Client: The target is a DUF35 domain-containing protein from Nocardioidaceae; the name marks a protein family first catalogued without a known function. The binder is a minibinder of 75 residues. These are the starting sequences.
Target: MVASDLVYDPNEVGSDLIVETWISQGPRCDDPTFDPQLLDVVSVVDADGESLAGRVVRRDGNRVWVQFDLVDTLSRPA
Starting binder: SSITVLIPIVLESKKGVKLPIHVRLRLEGGVITATGIYANQKGFSDEQREYLEEVLEDPEEAIRVAIKKFEALLQ

Folding the sequences together gives this model.
Amino acid sequence: MVASDLVYDPNEVGSDLIVETWISQGPRCDDPTFDPQLLDVVSVVDADGESLAGRVVRRDGNRVWVQFDLVDTLSRPA
Amino acid sequence: SSITVLIPIVLESKKGVKLPIHVRLRLEGGVITATGIYANQKGFSDEQREYLEEVLEDPEEAIRVAIKKFEALLQ
């Protein structure tokens, strides 16, 4: 069961809360409709199955940089 | 439902070694729990790596600092 858009390693998250991910390594690698753009909100999942929402801040082909924005996360309705 | 966040903090050892880490917290049913402690070690000194090992062996202070920071953001 695919629960997220991308996979990430929490130990690769920088001090700016940005992490580089790759579409080809993620759960939607075979989904031709998955084409995340700058400023899109995406979900990322780690090896423990914990998901986070983040925003695409840079894209270079297969590579997608995602930033975790605490303000956006905390602004969501409960 | 639950909220998961990464909270960046900087710990400081007795010797003045500063350690940037991030703590994953989960807020569910009014309860905040830590679900992981992580560090990007690129560029870390030997002193920072040693301090990180100490923090991972006894994470209570890191968790408390992260929870306090998250609670301040919720206000």
What does the site look like?

Consultant: It is a greasy patch with a polar rim. The target offers Leu52 on a strand, Val13, Leu17 and Phe68 in loops, and Leu70 and Leu74 on a helix. Around them lie acidic Asp46 and Glu50, and the exposed backbone of Pro10 to Gly14. The binder lays its first strand, Thr4 to Pro8, over the greasy part, helped by Phe70, Leu73 and Leu74 near its C-terminus. Its Arg24 and Arg26 form salt bridges with the target's Asp46 and Glu50, while His22, Tyr38, Ala39 and Asn40 meet the target's Pro10 to Val13 stretch.

Client: How far can these results be trusted?

Consultant: Structures and outcomes alike are computed by a structure prediction model, and no experiment has checked them. Each mutant is compared with the baseline, the best design so far, and replaces it only if its predicted binding is better.

Client: Start with the binder's second strand. What does His22 to Asn do?

Consultant: It is predicted to boost binding, so Asn22 joins the baseline. The side chain of His22 hydrogen-bonds to the target's Pro10 backbone and touches Val13. Asn22 instead hydrogen-bonds to the backbone of the target's Val13 and Gly14. A likely reason is that a small polar side chain suits this exposed backbone better than a bulky ring.

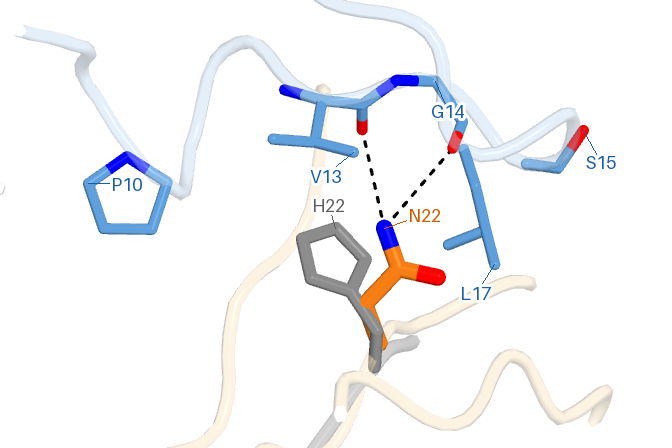
Close-up of His22 to Asn, with the old side chain in gray, the new one in orange and the target's Pro10, Val13, Gly14, Ser15 and Leu17 in blue. In every panel, a dashed line is a polar contact in that particular model; the text follows the consensus of the predictions, so the two can differ.

Client: Next, two neighbours on the first strand swap sizes: Val5 to Leu with Leu6 to Val.

Consultant: Predicted affinity decreases sharply, and the baseline stays. Leu5 keeps Val5's contacts with the target's Leu70 and Thr73 and adds Leu74. Val6 keeps only Leu17, where Leu6 also reaches Val13, Leu52 and Phe68. The shorter side chain at position 6 probably leaves greasy surface uncovered, though the pair is not separated here.

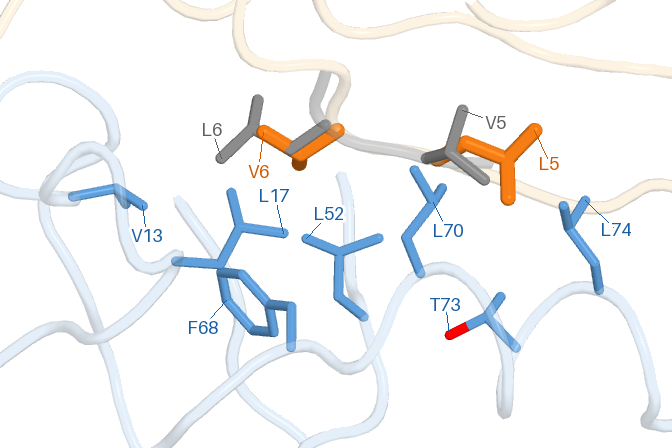
Close-up of Val5 to Leu and Leu6 to Val beside the target's Val13, Leu17, Leu52, Phe68, Leu70, Thr73 and Leu74.

Client: And Thr4 to Ser, on the same strand?

Consultant: Predicted binding is essentially unchanged, so the baseline stands. Thr4 rests against the target's Leu52; Ser4 only grazes Ser51, Leu52 and Thr73. The lost methyl group seems to matter little here.

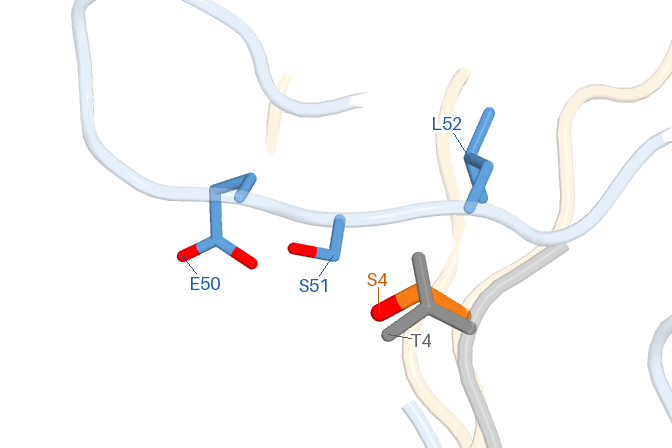
Close-up of Thr4 to Ser beside the target's Glu50, Ser51 and Leu52.

Client: Consider two aromatic positions together: Tyr38 to His on the third strand and Phe70 to Tyr on the second helix.

Consultant: This mutant is predicted to diminish binding, and it is not kept. His38 still sits against the target's Pro10 and Asn11, as Tyr38 does. Tyr70 merely brushes Leu70, whereas Phe70 lies against both Leu70 and Leu74. The binder's Pro8 gains contact with Leu70. The added hydroxyl may sit poorly among leucines, but the smaller ring at position 38 could also contribute.

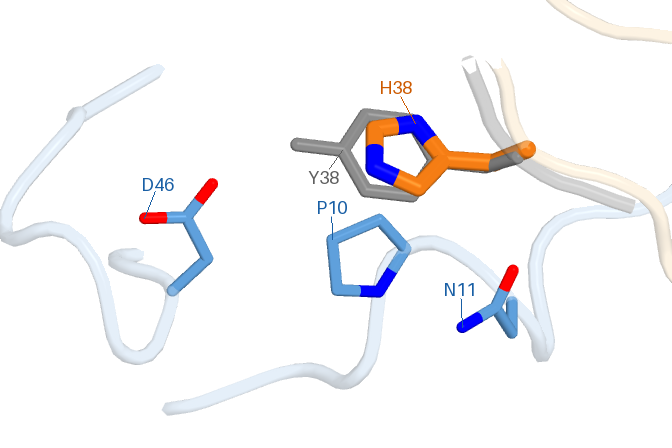
Close-up of Tyr38 to His beside the target's Pro10, Asn11 and Asp46.

Client: What about Ile7 to Met on the first strand, paired with Lys14 to Pro in a loop?

Consultant: Predicted affinity increases, and both mutations enter the baseline. Ile7 is only in slight contact with the target's Leu70, while Met7 settles firmly against it, perhaps because its side chain is longer and more flexible. Position 14 has no steady target contact before or after, so its share is unknown. The gain comes even though the binder's Arg26 loses its salt bridge with Glu50.

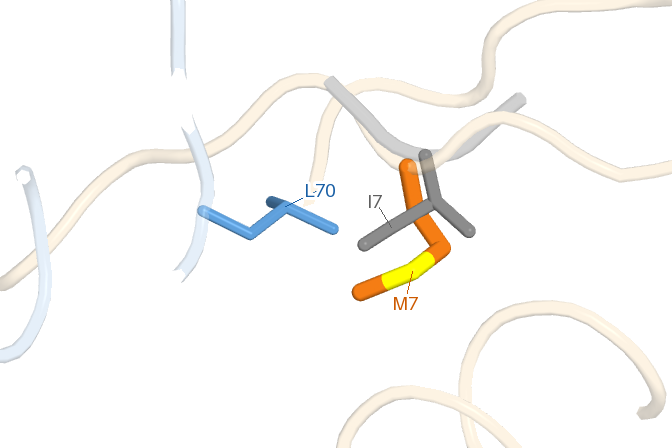
Close-up of Ile7 to Met beside the target's Leu70.

Client: Now Leu6 to Ile, with Arg24 to Glu on the second strand.

Consultant: Binding is predicted to fall steeply, and the baseline holds. Leu6 covers the target's Val13, Leu52 and Phe68; Arg24 pairs with Asp46 and lies along Glu50. The model cannot place this mutant reliably, so its new contacts can't be read. Glu24 would put a negative charge near two acidic target residues, a plausible cause of repulsion, but the effect of Ile6 is not isolated.

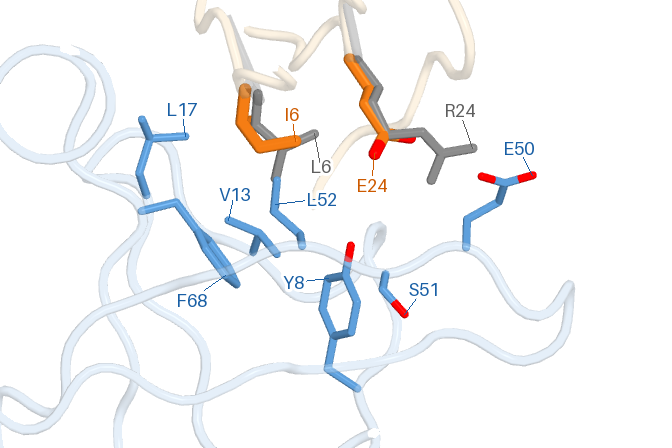
Close-up of Leu6 to Ile and Arg24 to Glu, laid onto the earlier design's pose, near the target's Tyr8, Val13, Leu17, Glu50, Ser51, Leu52 and Phe68.

Client: Two residues that touch the target's Leu70 change next: Met7 to Asn and Leu73 to His, the latter on the second helix.

Consultant: Predicted affinity drops heavily, and neither mutation is carried forward. Asn7 barely reaches the target's Leu70 and Val71, and His73 moves from Leu70 to Val71. Two polar side chains replace two greasy ones, which probably suits a leucine badly.

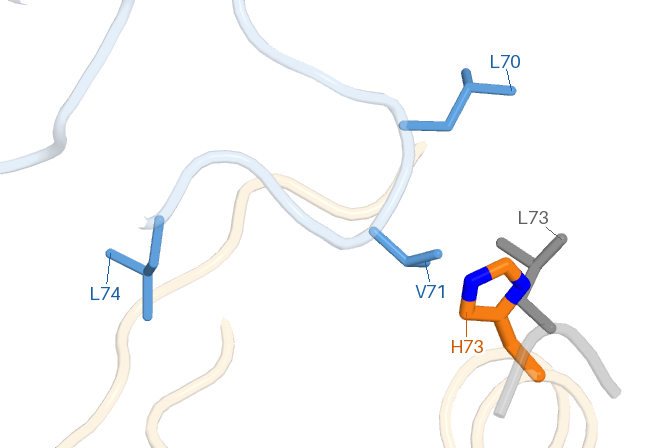
Close-up of Leu73 to His beside the target's Leu70, Val71 and Leu74.

Client: How does Asn40 to Leu, in a loop, fare alongside Leu73 to Ser?

Consultant: It is predicted to diminish binding, leaving the baseline in place. Leu40 still touches the target's Glu12 but loses the hydrogen bond that Asn40's side chain makes to that residue's backbone. Ser73 gives up Leu70 for a faint contact with Val71. The binder's Ile3 and Met7 also lose their leucine contacts, while Arg26 regains its salt bridge with Glu50. Lost greasy contact is a likely factor, but the two mutations can't be told apart.

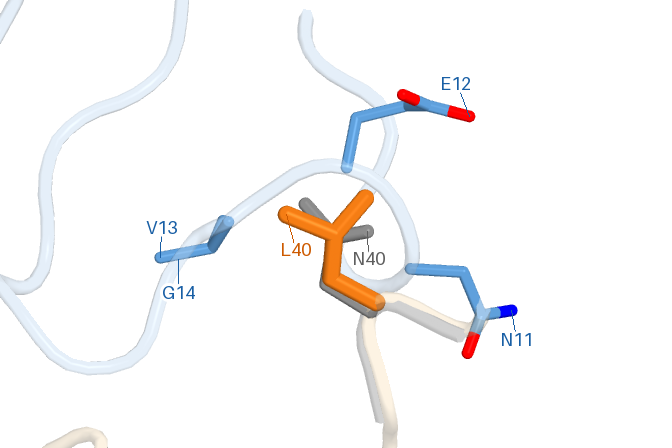
Close-up of Asn40 to Leu beside the target's Asn11, Glu12, Val13 and Gly14.

Client: Take the binder's own Asp46, on its first helix, to Glu.

Consultant: Predicted binding barely moves, and the baseline remains. This Asp46, not to be confused with the target's, has no steady target contact, and neither does Glu46. The mutation also preserves the charge, so little change is unsurprising.

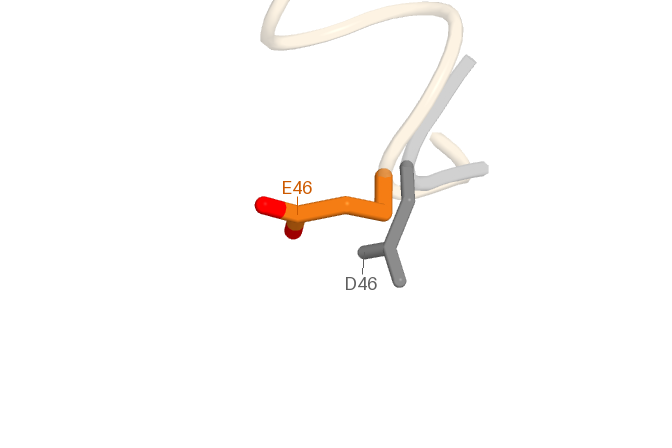
Close-up of the binder's Asp46 to Glu, with no target residue close enough to be drawn.

Client: Back to the loop: Asn40 to Tyr, with Leu73 to Ile.

Consultant: Predicted affinity decreases, and the mutant is set aside. Tyr40 rests against the target's Glu12 without Asn40's hydrogen bond to its backbone. Ile73 skims Leu70 and Leu74, where Leu73 sits squarely on Leu70. Either loss could be responsible.

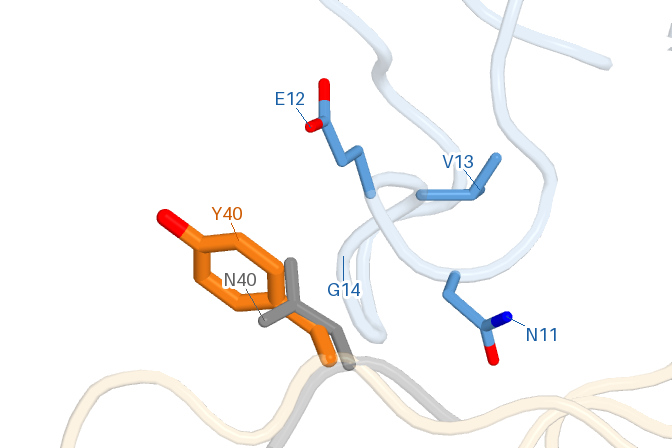
Close-up of Asn40 to Tyr beside the target's Asn11, Glu12, Val13 and Gly14.

Client: What if Arg24 alone becomes Tyr?

Consultant: Binding is predicted to weaken, so Arg24 stays. Tyr24 hydrogen-bonds to the target's Tyr8 and touches Glu50 and Leu52, but gives up the salt bridge with Asp46. Elsewhere, Arg26 gains one with Glu50, and Asn22 loses its hydrogen bond to Val13's backbone. An uncharged ring probably serves less well than a positive charge beside acidic residues.

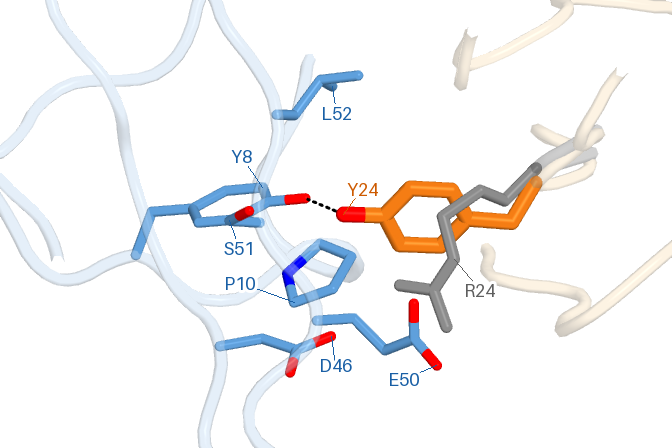
Close-up of Arg24 to Tyr beside the target's Tyr8, Pro10, Asp46, Glu50, Ser51 and Leu52.

Client: Then the binder's two ends: Ser1 to Asn and Leu74 to Met.

Consultant: Predicted affinity falls by a wide margin, and the baseline is unchanged. The binder's Leu74 sits against the target's Leu74, but Met74 keeps no steady contact, and the binder's Ile3 lets go of that same target residue. Position 1 touches nothing in either design. The lost contacts point towards position 74, without proving it.

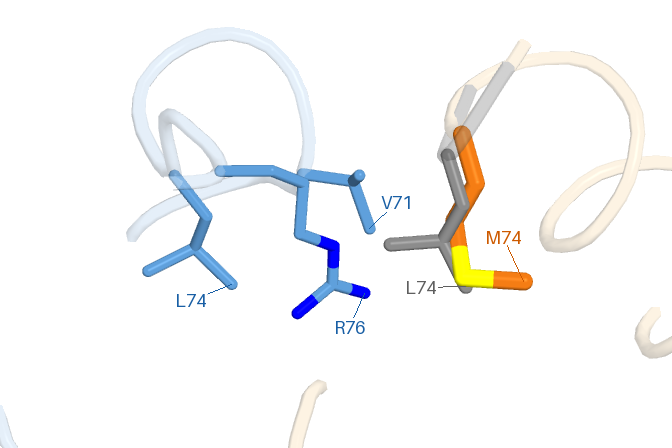
Close-up of the binder's Leu74 to Met beside the target's Val71, Leu74 and Arg76.

Client: Leu6 to Phe comes with Arg24 to Gln. What then?

Consultant: Predicted binding stays level, so the baseline is retained. Phe6 keeps the target's Leu52 and Phe68, drops Val13 and adds Tyr8 and Pro10. Gln24 has no steady contact, so the salt bridge with Asp46 is gone. The larger aromatic surface may offset that lost charge pairing.

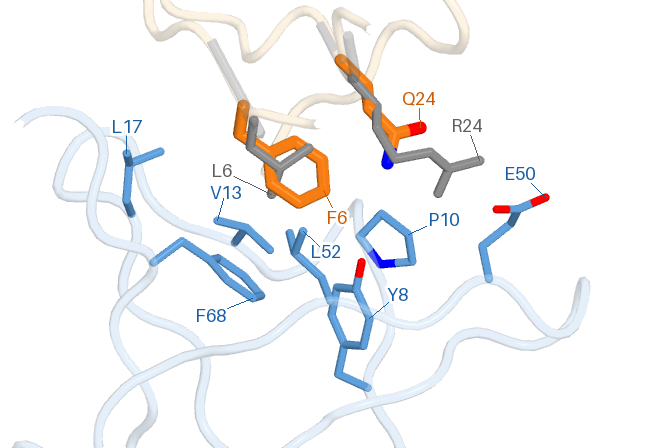
Close-up of Leu6 to Phe and Arg24 to Gln beside the target's Tyr8, Pro10, Val13, Leu17, Glu50, Leu52 and Phe68.

Client: Away from the interface, there is Leu27 to Ile on the second strand with Arg64 to Glu on the second helix.

Consultant: This one is predicted to diminish binding and is not adopted. None of these side chains, old or new, steadily touches the target, so the contacts don't explain the decrease.

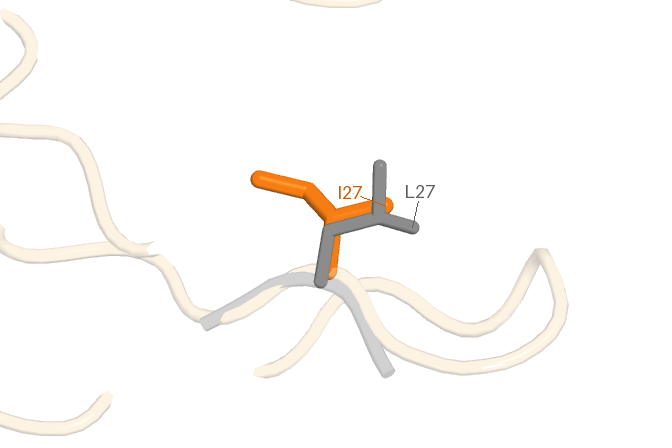
Close-up of Leu27 to Ile, with no target residue close enough to be drawn.

Client: Pro8 to Leu, at the far end of the first strand's contacts, is joined by Leu74 to Ser.

Consultant: Predicted affinity decreases, and the baseline stands. Leu8 keeps the target's Leu17 and adds Ser15, but Ser74 loses the target's Leu74. Thr4 and Leu6 both leave Leu52. In return, Thr4 hydrogen-bonds to Glu50, while Arg24 and Arg26 gain salt bridges with Asp48 and Glu50. The new polar contacts apparently don't repay the lost greasy ones.

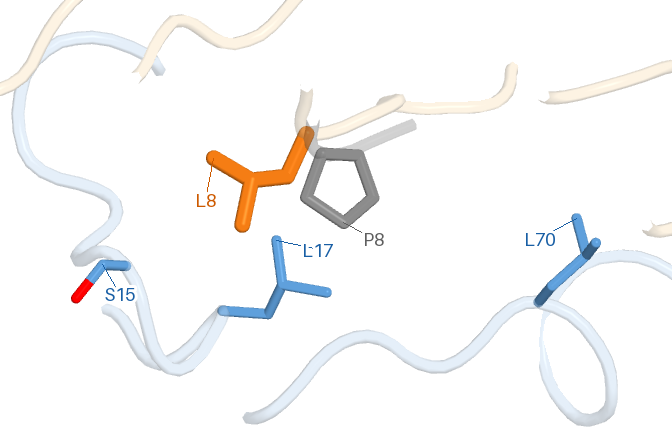
Close-up of Pro8 to Leu beside the target's Ser15, Leu17 and Leu70.

Client: Val5 to Leu returns, this time with Leu11 to Met on the same strand.

Consultant: It is predicted to boost binding, and both mutations join the baseline. Leu5 touches the target's Leu70, just as Val5 does, and position 11 has no steady target contact. The extra bulk of Leu5 may cover the greasy surface better, but the listed contacts don't show why the mutant gains, or which mutation matters.

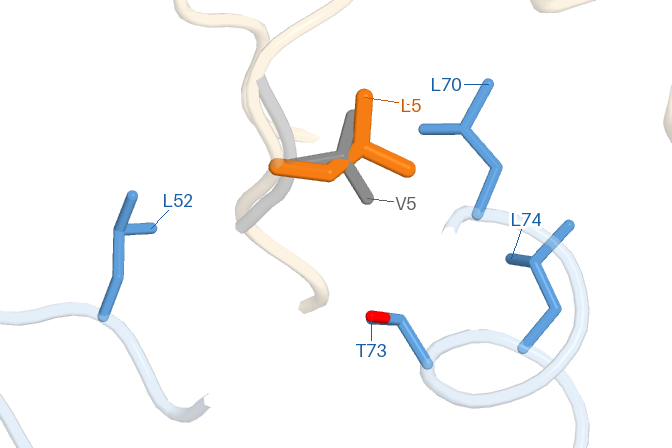
Close-up of Val5 to Leu beside the target's Leu52, Leu70, Thr73 and Leu74.

Client: What does Leu73 to Glu do on its own?

Consultant: It is predicted to diminish binding, and Leu73 stays. Glu73 still lies against the target's Leu70, but Met7 loses that residue and Phe70 shifts to it from Leu74. A charged group is probably a poor partner for this greasy helix face, even when it stays in contact.

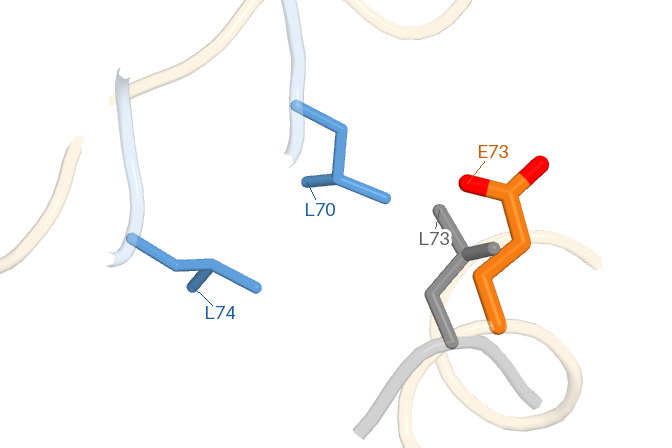
Close-up of Leu73 to Glu beside the target's Leu70 and Leu74.

Client: And Leu6 to Glu, together with Phe70 to Gln?

Consultant: Predicted affinity collapses, and the baseline keeps both original residues. Leu6 covers the target's Val13, Leu52 and Phe68, and Phe70 covers Leu74. The model finds no dependable placement for the mutant. Swapping two greasy side chains for a charged and a polar one plausibly undoes the core of the contact, though neither is tested alone.

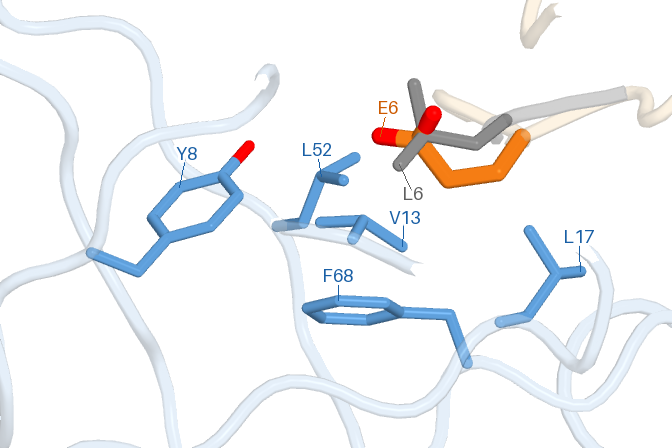
Close-up of Leu6 to Glu, laid onto the earlier design's pose, near the target's Tyr8, Val13, Leu17, Leu52 and Phe68.

Client: Tyr38 to Trp, then, with Leu73 to Val.

Consultant: Binding is predicted to weaken, and the mutant is not kept. Trp38 holds the same target residues as Tyr38, Pro10 and Asn11, but the neighbouring Ala39 loses its backbone hydrogen bond to Asn11. Val73 only skirts Val71 and Leu74, missing Leu70. The shorter side chain at 73 may be part of the cause, as may the bulkier ring at 38.

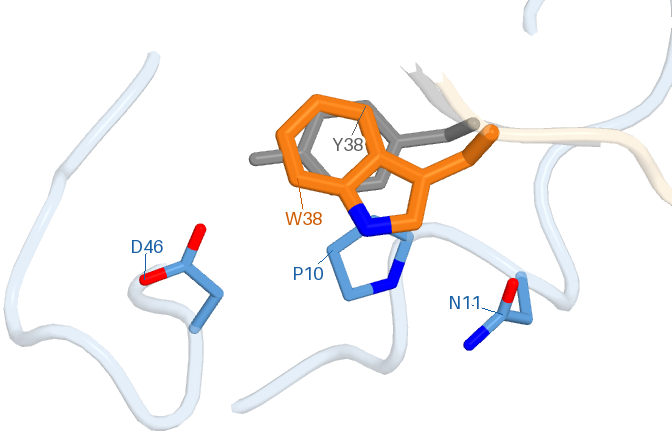
Close-up of Tyr38 to Trp beside the target's Pro10, Asn11 and Asp46.

Client: Which design is the overall best?

Consultant: The last baseline, which carries Val5 to Leu, Ile7 to Met, Leu11 to Met, Lys14 to Pro and His22 to Asn. It is predicted to bind far better than the starting design.
Final binder: SSITLLMPIVMESPKGVKLPINVRLRLEGGVITATGIYANQKGFSDEQREYLEEVLEDPEEAIRVAIKKFEALLQ

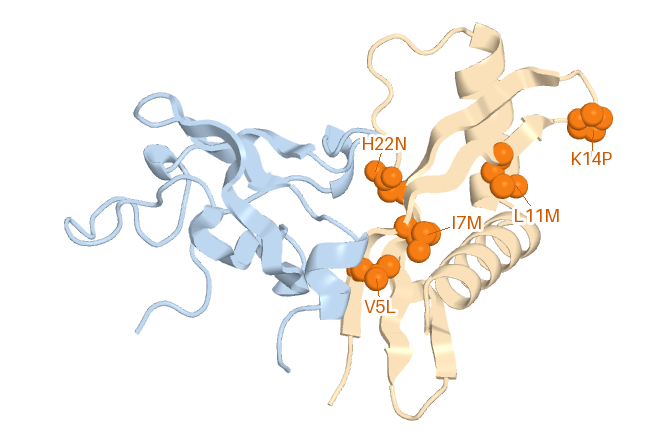
The whole final complex, with the target in pale blue, the binder in pale orange and the side chains that differ from the start as orange spheres.

Client: So what does this target want from a binder?

Consultant: The predictions favor a greasy first strand. Position 6 needs a large hydrophobic side chain: Leu serves, and Phe holds level alongside Arg24 to Gln, while mutants with Val, Ile or Glu there all lose heavily, each with a second mutation. Leu5 and Met7 appear in improved mutants, also with partners. Position 4 tolerates Thr or Ser.

Near the C-terminus, Leu73 looks hard to replace. Glu alone weakens predicted binding, and His, Ser, Ile and Val all appear in weaker mutants. Phe70 and Leu74 likewise seem best left hydrophobic, though every test there is paired.

At the rim, Asn22 suits the target's exposed backbone, the clearest single gain. Arg24 suits the acidic Asp46 and Glu50: Tyr alone is worse, and Glu appears in a much weaker pair. Keeping Asn40 and Tyr38 is the cautious choice, since their replacements are tested only in pairs.

What to avoid is polar or charged groups facing the target's leucines, and negative charge facing its acids. Residues far from the interface deserve care too, because Leu27 to Ile with Arg64 to Glu costs predicted affinity for no visible reason.